Designing a minibinder against a bacterial GYD domain protein

The target is a bacterial protein containing a GYD domain.

Target sequence: MATFVTMLRYGEEGIKGVGANRTVAVKEAIKRVGGTFVSGYELLGSYDAMIIVEYPNEQAALKANVELNRLIGVSSNTMIAIPISDSDQDFACFL

Starting binder, 64 residues: SEEEKEFNRLLDIAFDLLDEADDKFGGESPEVENIRDRLSKAVRKGDLAAMRRYIAELREAIAQ

Predicted structure:
């Protein structure tokens, strides 16, 4: 299992609100590939949301992203995430 | 709730069928893309009846 950060853009129709239905679809796509949803945040700026997910490998992460794009039209940008050392954890900022 | 369970069930079916359609048509089917667009709207709304209709249409498009 590895940790990934996925940045999401919902498109024009999705911007009108945070959909509980969209969140359920995201969690289902993750579950289908053996991933674990860790956390998510609605964002202000260029992206609409960020999610933190554990996937078994990069192929699972890619498949989940492709399936989400196909079903609900969100675009995604996914990065592998490596924990910052314990000495730096209090100073990590991703706003 | 039973509605939440049904929504999750229909989502899983929708994901499977879109994978199957992409394998068969390579994303080149205007019929599949039209159905997918309508299905996507139904998912965003949580409209279970519409999801069932568009899932059925997608199955037919795959079967030809």
């Amino acid at each position: 299992m590895a940790t990934f950060v996925t940045m999401l853009r919902y498109g024009e129709e999705g911007i009108k609100g945070v959909g509980a239905n969209r969140t359920v679809a995201v969690k289902e796509a993750i579950k289908r590939v053996g991933g674990t949803f860790v956390s998510g945040y609605e964002l202000l700026g260029s992206y609409d949301a960020m999610i933190i997910v554990e996937y078994p490998n990069e192929q699972a992460a890619l498949k989940a992203n492709v399936e989400l794009n196909r079903l609900i039209g969100v675009s995604s940008n996914t990065m592998i995430a490596i924990p910052i050392s314990d000495s730096d954890q209090d100073f990590a900022c991703f706003l | 709730s039973e509605e939440e369970k049904e929504f999750n069930r229909l989502l899983d079916i929708a994901f499977d069928l879109l994978d199957e359609a992409d394998d068969k048509f390579g994303g080149e089917s205007p019929e599949v893309e039209n159905i997918r667009d309508r299905l996507s709207k139904a998912v965003r709304k949580g409209d279970l009846a519409a999801m069932r209709r568009y899932i059925a249409e997608l199955r037919e498009a795959i079967a030809q």

The site is mainly helical. One target stretch runs from Asn21 to Arg32 and another from Lys63 to Ile72, mixing charged and hydrophobic side chains, with Glu13 in a nearby loop. The binder faces it with its first two helices. Every complex here is a computer model, and every binding outcome is a prediction rather than a measurement.

Each candidate makes replacements in the working design, the best binder so far, and is compared with it.

1. What happens with methionine in place of both Asp12 and Leu39, glutamate in place of Val43 and glutamine in place of Arg44? The candidate ranks far lower, with no reliable placement on the target. The original residues reached target Arg32, Leu71, Ile72 and Glu13. Putting a charge against the hydrophobic Leu71 and Ile72 may be costly, but the replacements cannot be judged separately.

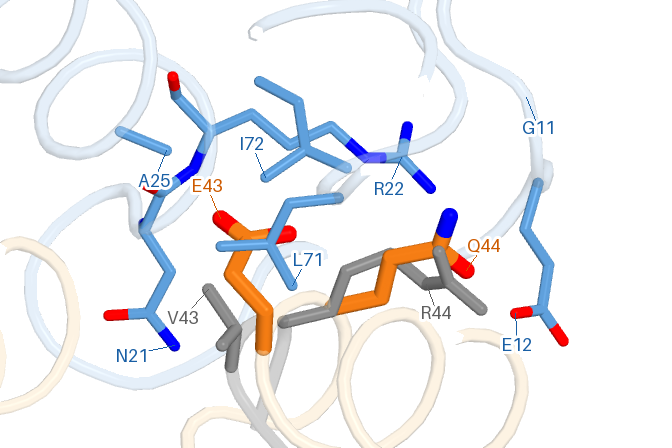
Glutamine for Arg44 and glutamate for Val43 near target Asn21, Leu71 and Ile72, with old side chains gray, new ones orange and target residues blue. Dashes in these pictures mark polar contacts in a single prediction; the description keeps to bonds found in a majority of the models.

2. How about asparagine in place of Gly46? This is far inferior by the score, and its docking is uncertain. The glycine sits in a binder loop and only grazes target Asn21, so that contact explains little. Perhaps the loop needs glycine's small size or backbone freedom.

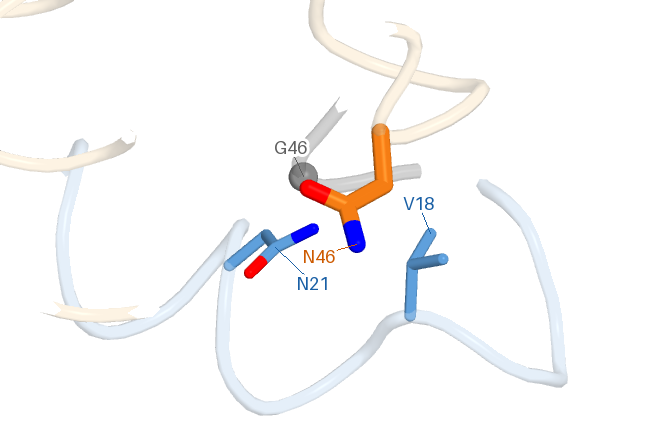
Asparagine for Gly46, near target Val18 and Asn21.

3. Does it matter if the first helix has glutamate in place of Asp12? It is predicted to impair binding. Aspartate formed a salt bridge and a backbone hydrogen bond with target Arg32. Glutamate loses both yet stays near the negative target Glu28, apparently keeping the repulsion without the compensation. Binder Leu18 also leaves target Arg70.

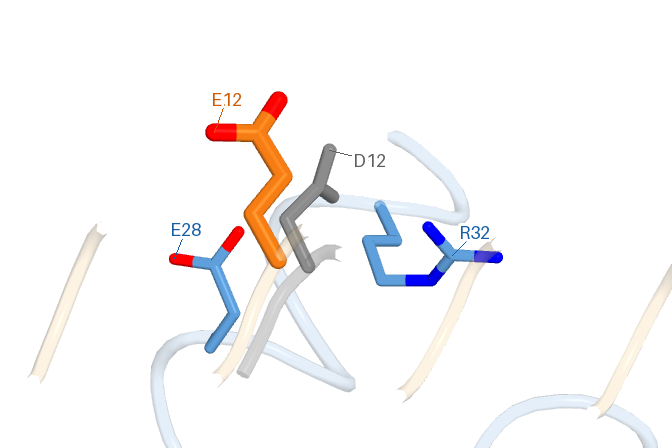
Glutamate for Asp12, beside target Glu28 and Arg32.

4. What does glycine in place of Val43 do? The candidate ranks far lower and finds no dependable binding position. From the second helix, valine rested against target Leu71 and Ile72. Glycine has no side chain to cover them and may also loosen the helix.

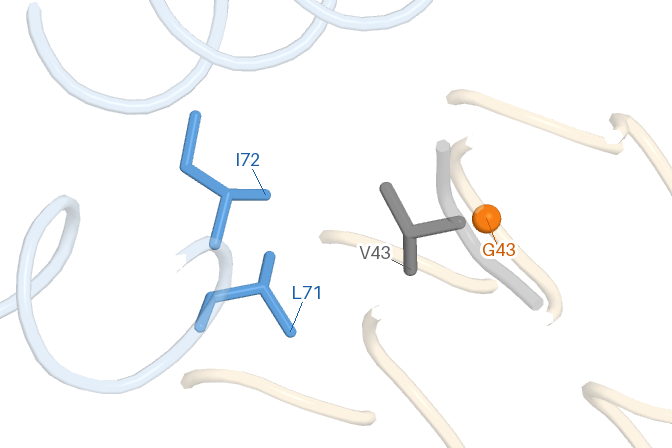
Glycine for Val43, overlaid on the earlier pose by target Leu71 and Ile72.

5. And asparagine in place of Glu33, also in the second helix? It is inferior by the score. The shorter, neutral side chain gives up a salt bridge with target Arg70 and makes no lasting contact, while binder Arg36 loses its hydrogen bond to the Arg70 backbone. The acid seems to secure this part of the interface.

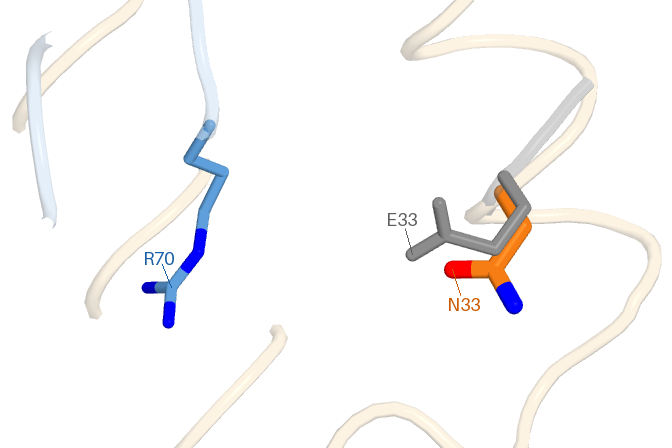
Asparagine for Glu33, near target Arg70.

6. What follows from histidine in place of Leu18, in the first helix? Predicted binding is impaired. Leucine lay against target Arg70 and Leu71, whereas the more polar histidine keeps only Leu71. Binder Asp22 and Arg36 lose their bonds to Arg70, and Asp12 its hydrogen bond to target Arg32. New links from binder Asp37 and Ser40 to Arg70, and from Ala14 to Leu71, apparently fail to compensate.

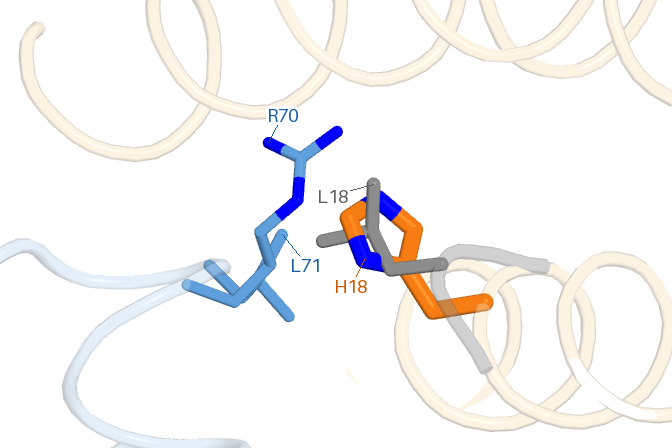
Histidine for Leu18, beside target Arg70 and Leu71.

7. One position along, what about glutamate in place of Asp19? This ranks higher and becomes the working design. The longer acid keeps the salt bridge to target Lys63, drops the one to Arg32 and remains near the like-charged Glu67. The benefit may lie in packing elsewhere, since binder Ala14 now meets target Leu71 and binder Phe15 reaches target Leu68.

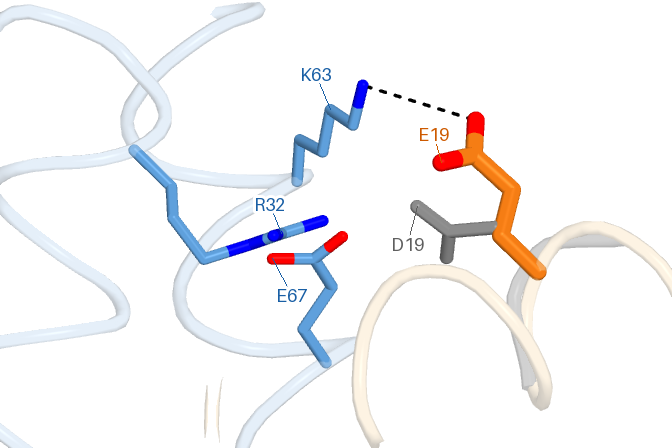
Glutamate for Asp19, among target Arg32, Lys63 and Glu67.

8. What comes of isoleucine in place of Arg44, in the second helix? It is predicted to improve binding and is carried forward. In the working design, arginine lay against target Glu13 and Gly14 and hydrogen-bonded to the backbones of target Val18 and Ile72. Isoleucine trades these contacts for packing against target Ile15, Val18 and Ile72, while keeping a backbone hydrogen bond to Asn21. A branched hydrocarbon plausibly suits those nonpolar neighbors better.

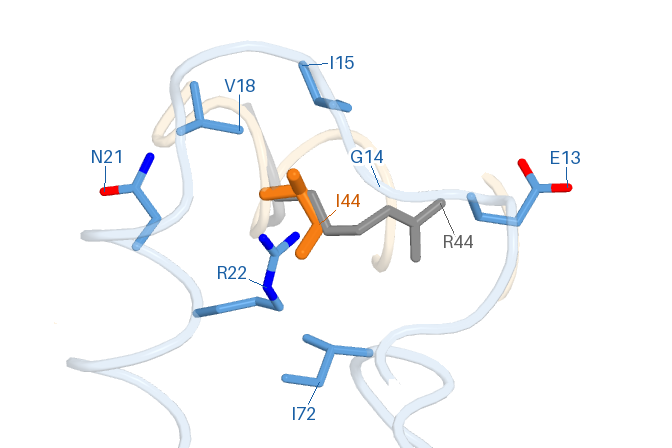
Isoleucine for Arg44, near target Glu13, Ile15, Val18, Asn21 and Ile72.

9. Does proline in place of Glu2 make a difference? The ranking is about the same, and the working design stays. Neither residue holds a contact with the target, and the start of a helix generally tolerates proline. A backbone hydrogen bond from binder Lys45 to target Asn21 disappears at no evident cost.

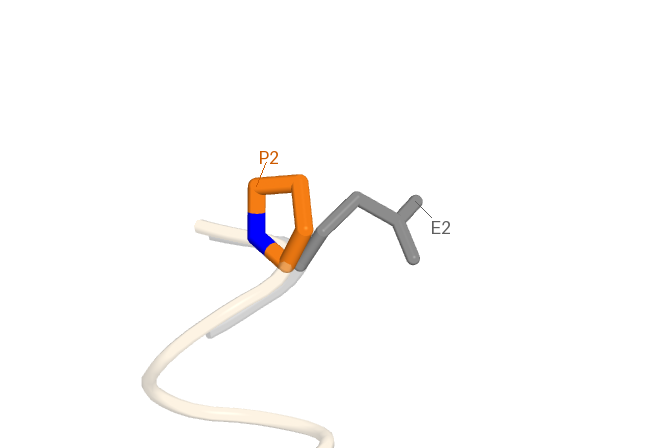
Proline for Glu2, with no target residue close enough to draw.

10. How does asparagine in place of Gly46 fare in the present working design? Again it is far inferior by the score. This time asparagine presses against target Asn21, which glycine only brushed. The Lys45 hydrogen bond goes, but it also went harmlessly in the previous candidate, so crowding or loop strain is the likelier cause.

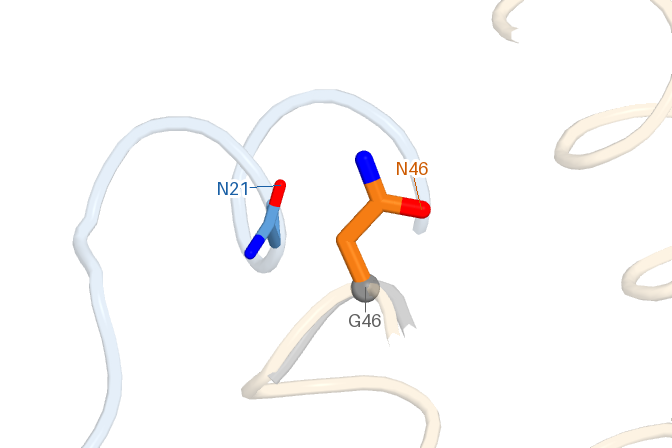
Asparagine for Gly46, beside target Asn21.

11. What of aspartate in place of Asn8, in the first helix? Predicted binding is essentially unchanged, and the replacement is not kept. Asparagine only skimmed target Val24 and Glu28. Aspartate brings a like charge near Glu28, and binder Asp12 loses its packing there, but this peripheral position seems forgiving.

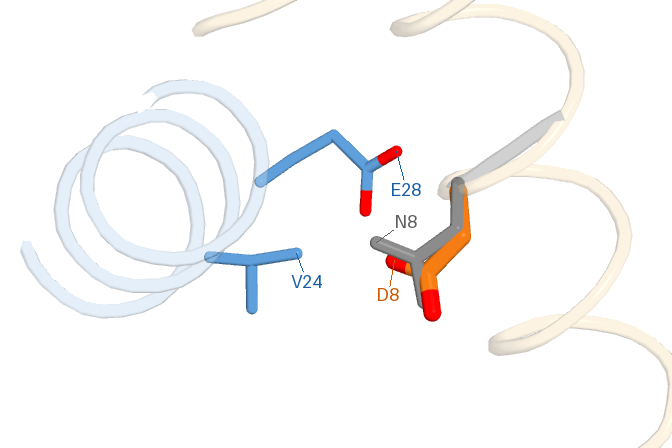
Aspartate for Asn8, near target Val24 and Glu28.

12. What if we combine serine in place of Leu11, glutamate in place of Phe15, glutamine in place of Glu33 and leucine in place of Ile44? The candidate ranks far lower, without a trustworthy pose. Leu11 covered target Val24, Ala25 and Glu28, while Phe15 spanned both target helices, from Ala29 to Leu71. Making them polar probably dismantles the hydrophobic center, though the changes at 33 and 44 may contribute.

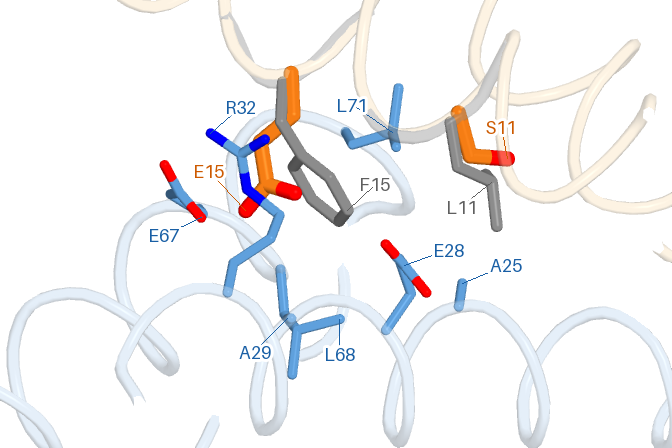
Glutamate for Phe15 and serine for Leu11, overlaid on the earlier pose by target Ala25, Glu28, Leu68 and Leu71.

13. And lysine in place of Leu11, glutamate in place of Lys41, and tryptophan in place of both Leu39 and Ile44? This is predicted to impair binding severely, and no convincing complex emerges. Large rings may not fit where Leu39 met target Leu71 and Ile44 met target Ile72. Charges also arrive at the nonpolar position 11 and near target Glu13, so the cause cannot be singled out.

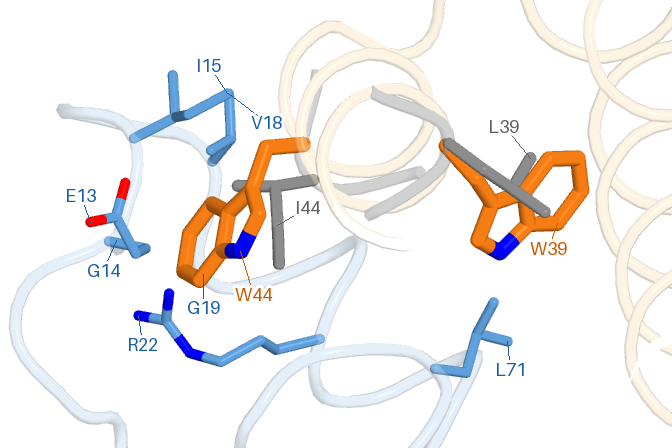
Tryptophans for Ile44 and Leu39, overlaid on the earlier pose by target Ile15, Val18 and Leu71.

14. What does tryptophan in place of Phe7 bring to the first helix? It ranks far lower. Both rings lie against target Asn21 and Val24, so the local contacts do not explain the drop. Binder Phe15 loses target Leu68, however, and binder Asp12 leaves target Glu28, suggesting that the bulkier ring shifts the helix.

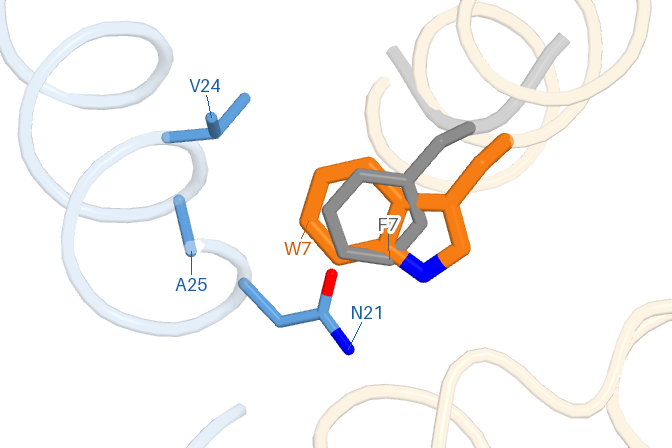
Tryptophan for Phe7, near target Asn21, Val24 and Ala25.

15. How about glutamate in place of Asp16, farther along that helix? The candidate is inferior by the score. Aspartate made a salt bridge with target Arg32, which glutamate hardly reaches. Although binder Glu19 picks up a bridge to that arginine, the shorter acid appears to have the better geometry at 16.

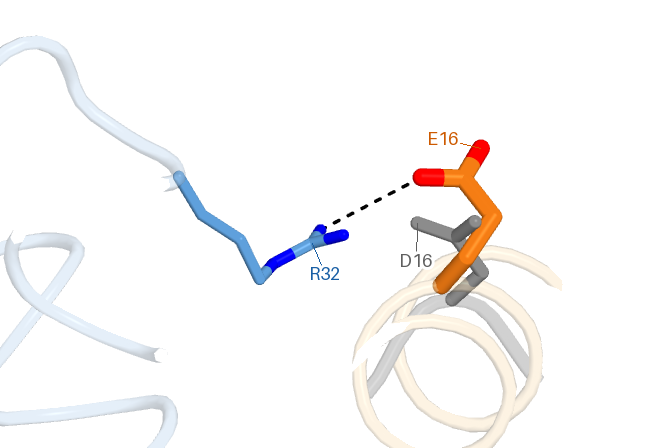
Glutamate for Asp16, beside target Arg32.

16. What results from proline in place of both Glu2 and Asp12, valine in place of Leu18 and arginine in place of Lys41? The combination is superior by the score and becomes the working design. Pro2 makes no steady contact. Pro12 gives up the bonds to target Arg32 but, unlike the earlier glutamate, rests on target Glu28 without repelling it. Val18 keeps target Arg70 and releases Leu71, while Arg41 forms a salt bridge with target Glu13, which lysine scarcely touched. Binder Glu19 also gains target Arg32, and Phe15 gains target Ala25. Charge relief and new bridges could both help, but no single replacement can be credited.

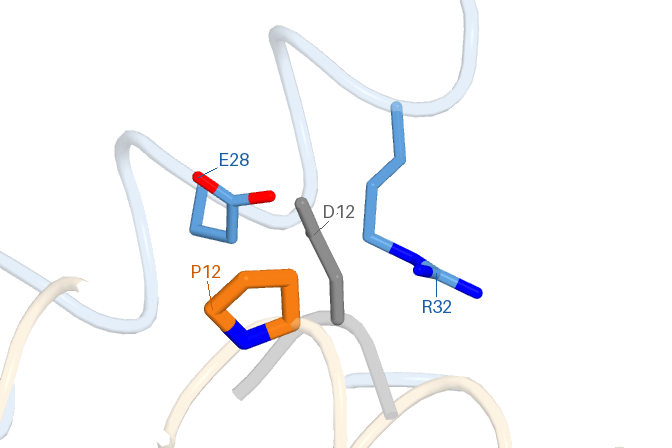
Proline for Asp12, near target Glu28 and Arg32.

17. What happens with methionine in place of Glu33? Predicted binding is greatly impaired. Methionine cannot keep the salt bridge to target Arg70, and binder Glu19 loses its bridges to target Arg32 and Lys63. Extra packing by binder Val18 and Asp22 does not rescue it. As with asparagine, the missing negative charge is the likely reason.

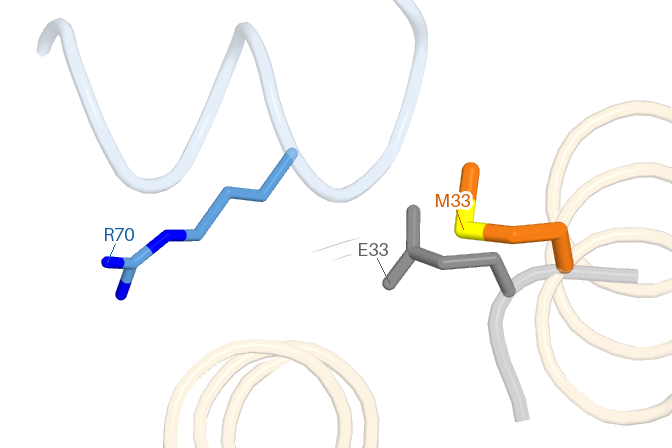
Methionine for Glu33, near target Arg70.

The best design overall is candidate 16, which carries Pro2, Pro12, Val18, Glu19, Arg41 and Ile44. It ranks far higher than the start, and its interface is predicted with confidence.

Final sequence: SPEEKEFNRLLPIAFDLVEEADDKFGGESPEVENIRDRLSRAVIKGDLAAMRRYIAELREAIAQ

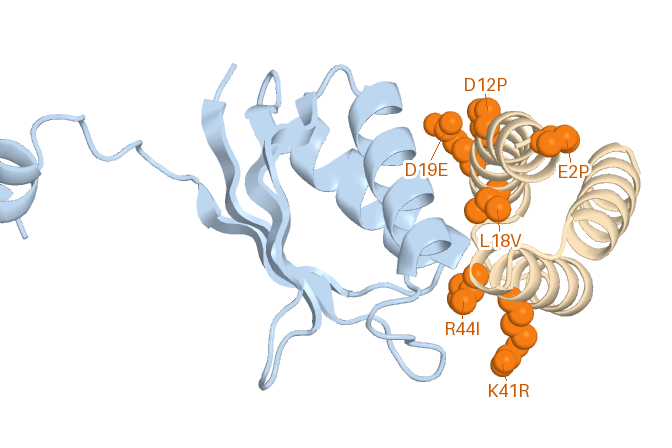
The final complex, with the target pale blue, the binder pale orange and side chains that differ from the start as orange spheres.

So what does this target want? The predictions favor a hydrophobic center: binder Phe7 and Leu11 against target Val24, Phe15 across both target helices, and Leu39, Val43 and Ile44 over target Leu71 and Ile72. Positions 11, 15 and 39 were changed only in groups, so their importance is inferred mostly from contacts.

Around that center, the predictions favor well-placed acids: binder Asp16 for target Arg32, Glu19 for Arg32 and Lys63, and Glu33, alongside Asp22, for Arg70. Binder Arg41 facing target Glu13 and the uncharged Pro12 beside target Glu28 are supported only as part of a combination. They argue against a larger ring at binder position 7, glutamate at 12 or 16, histidine at 18, a neutral side chain at 33, glycine at 43 and asparagine in place of the loop's Gly46.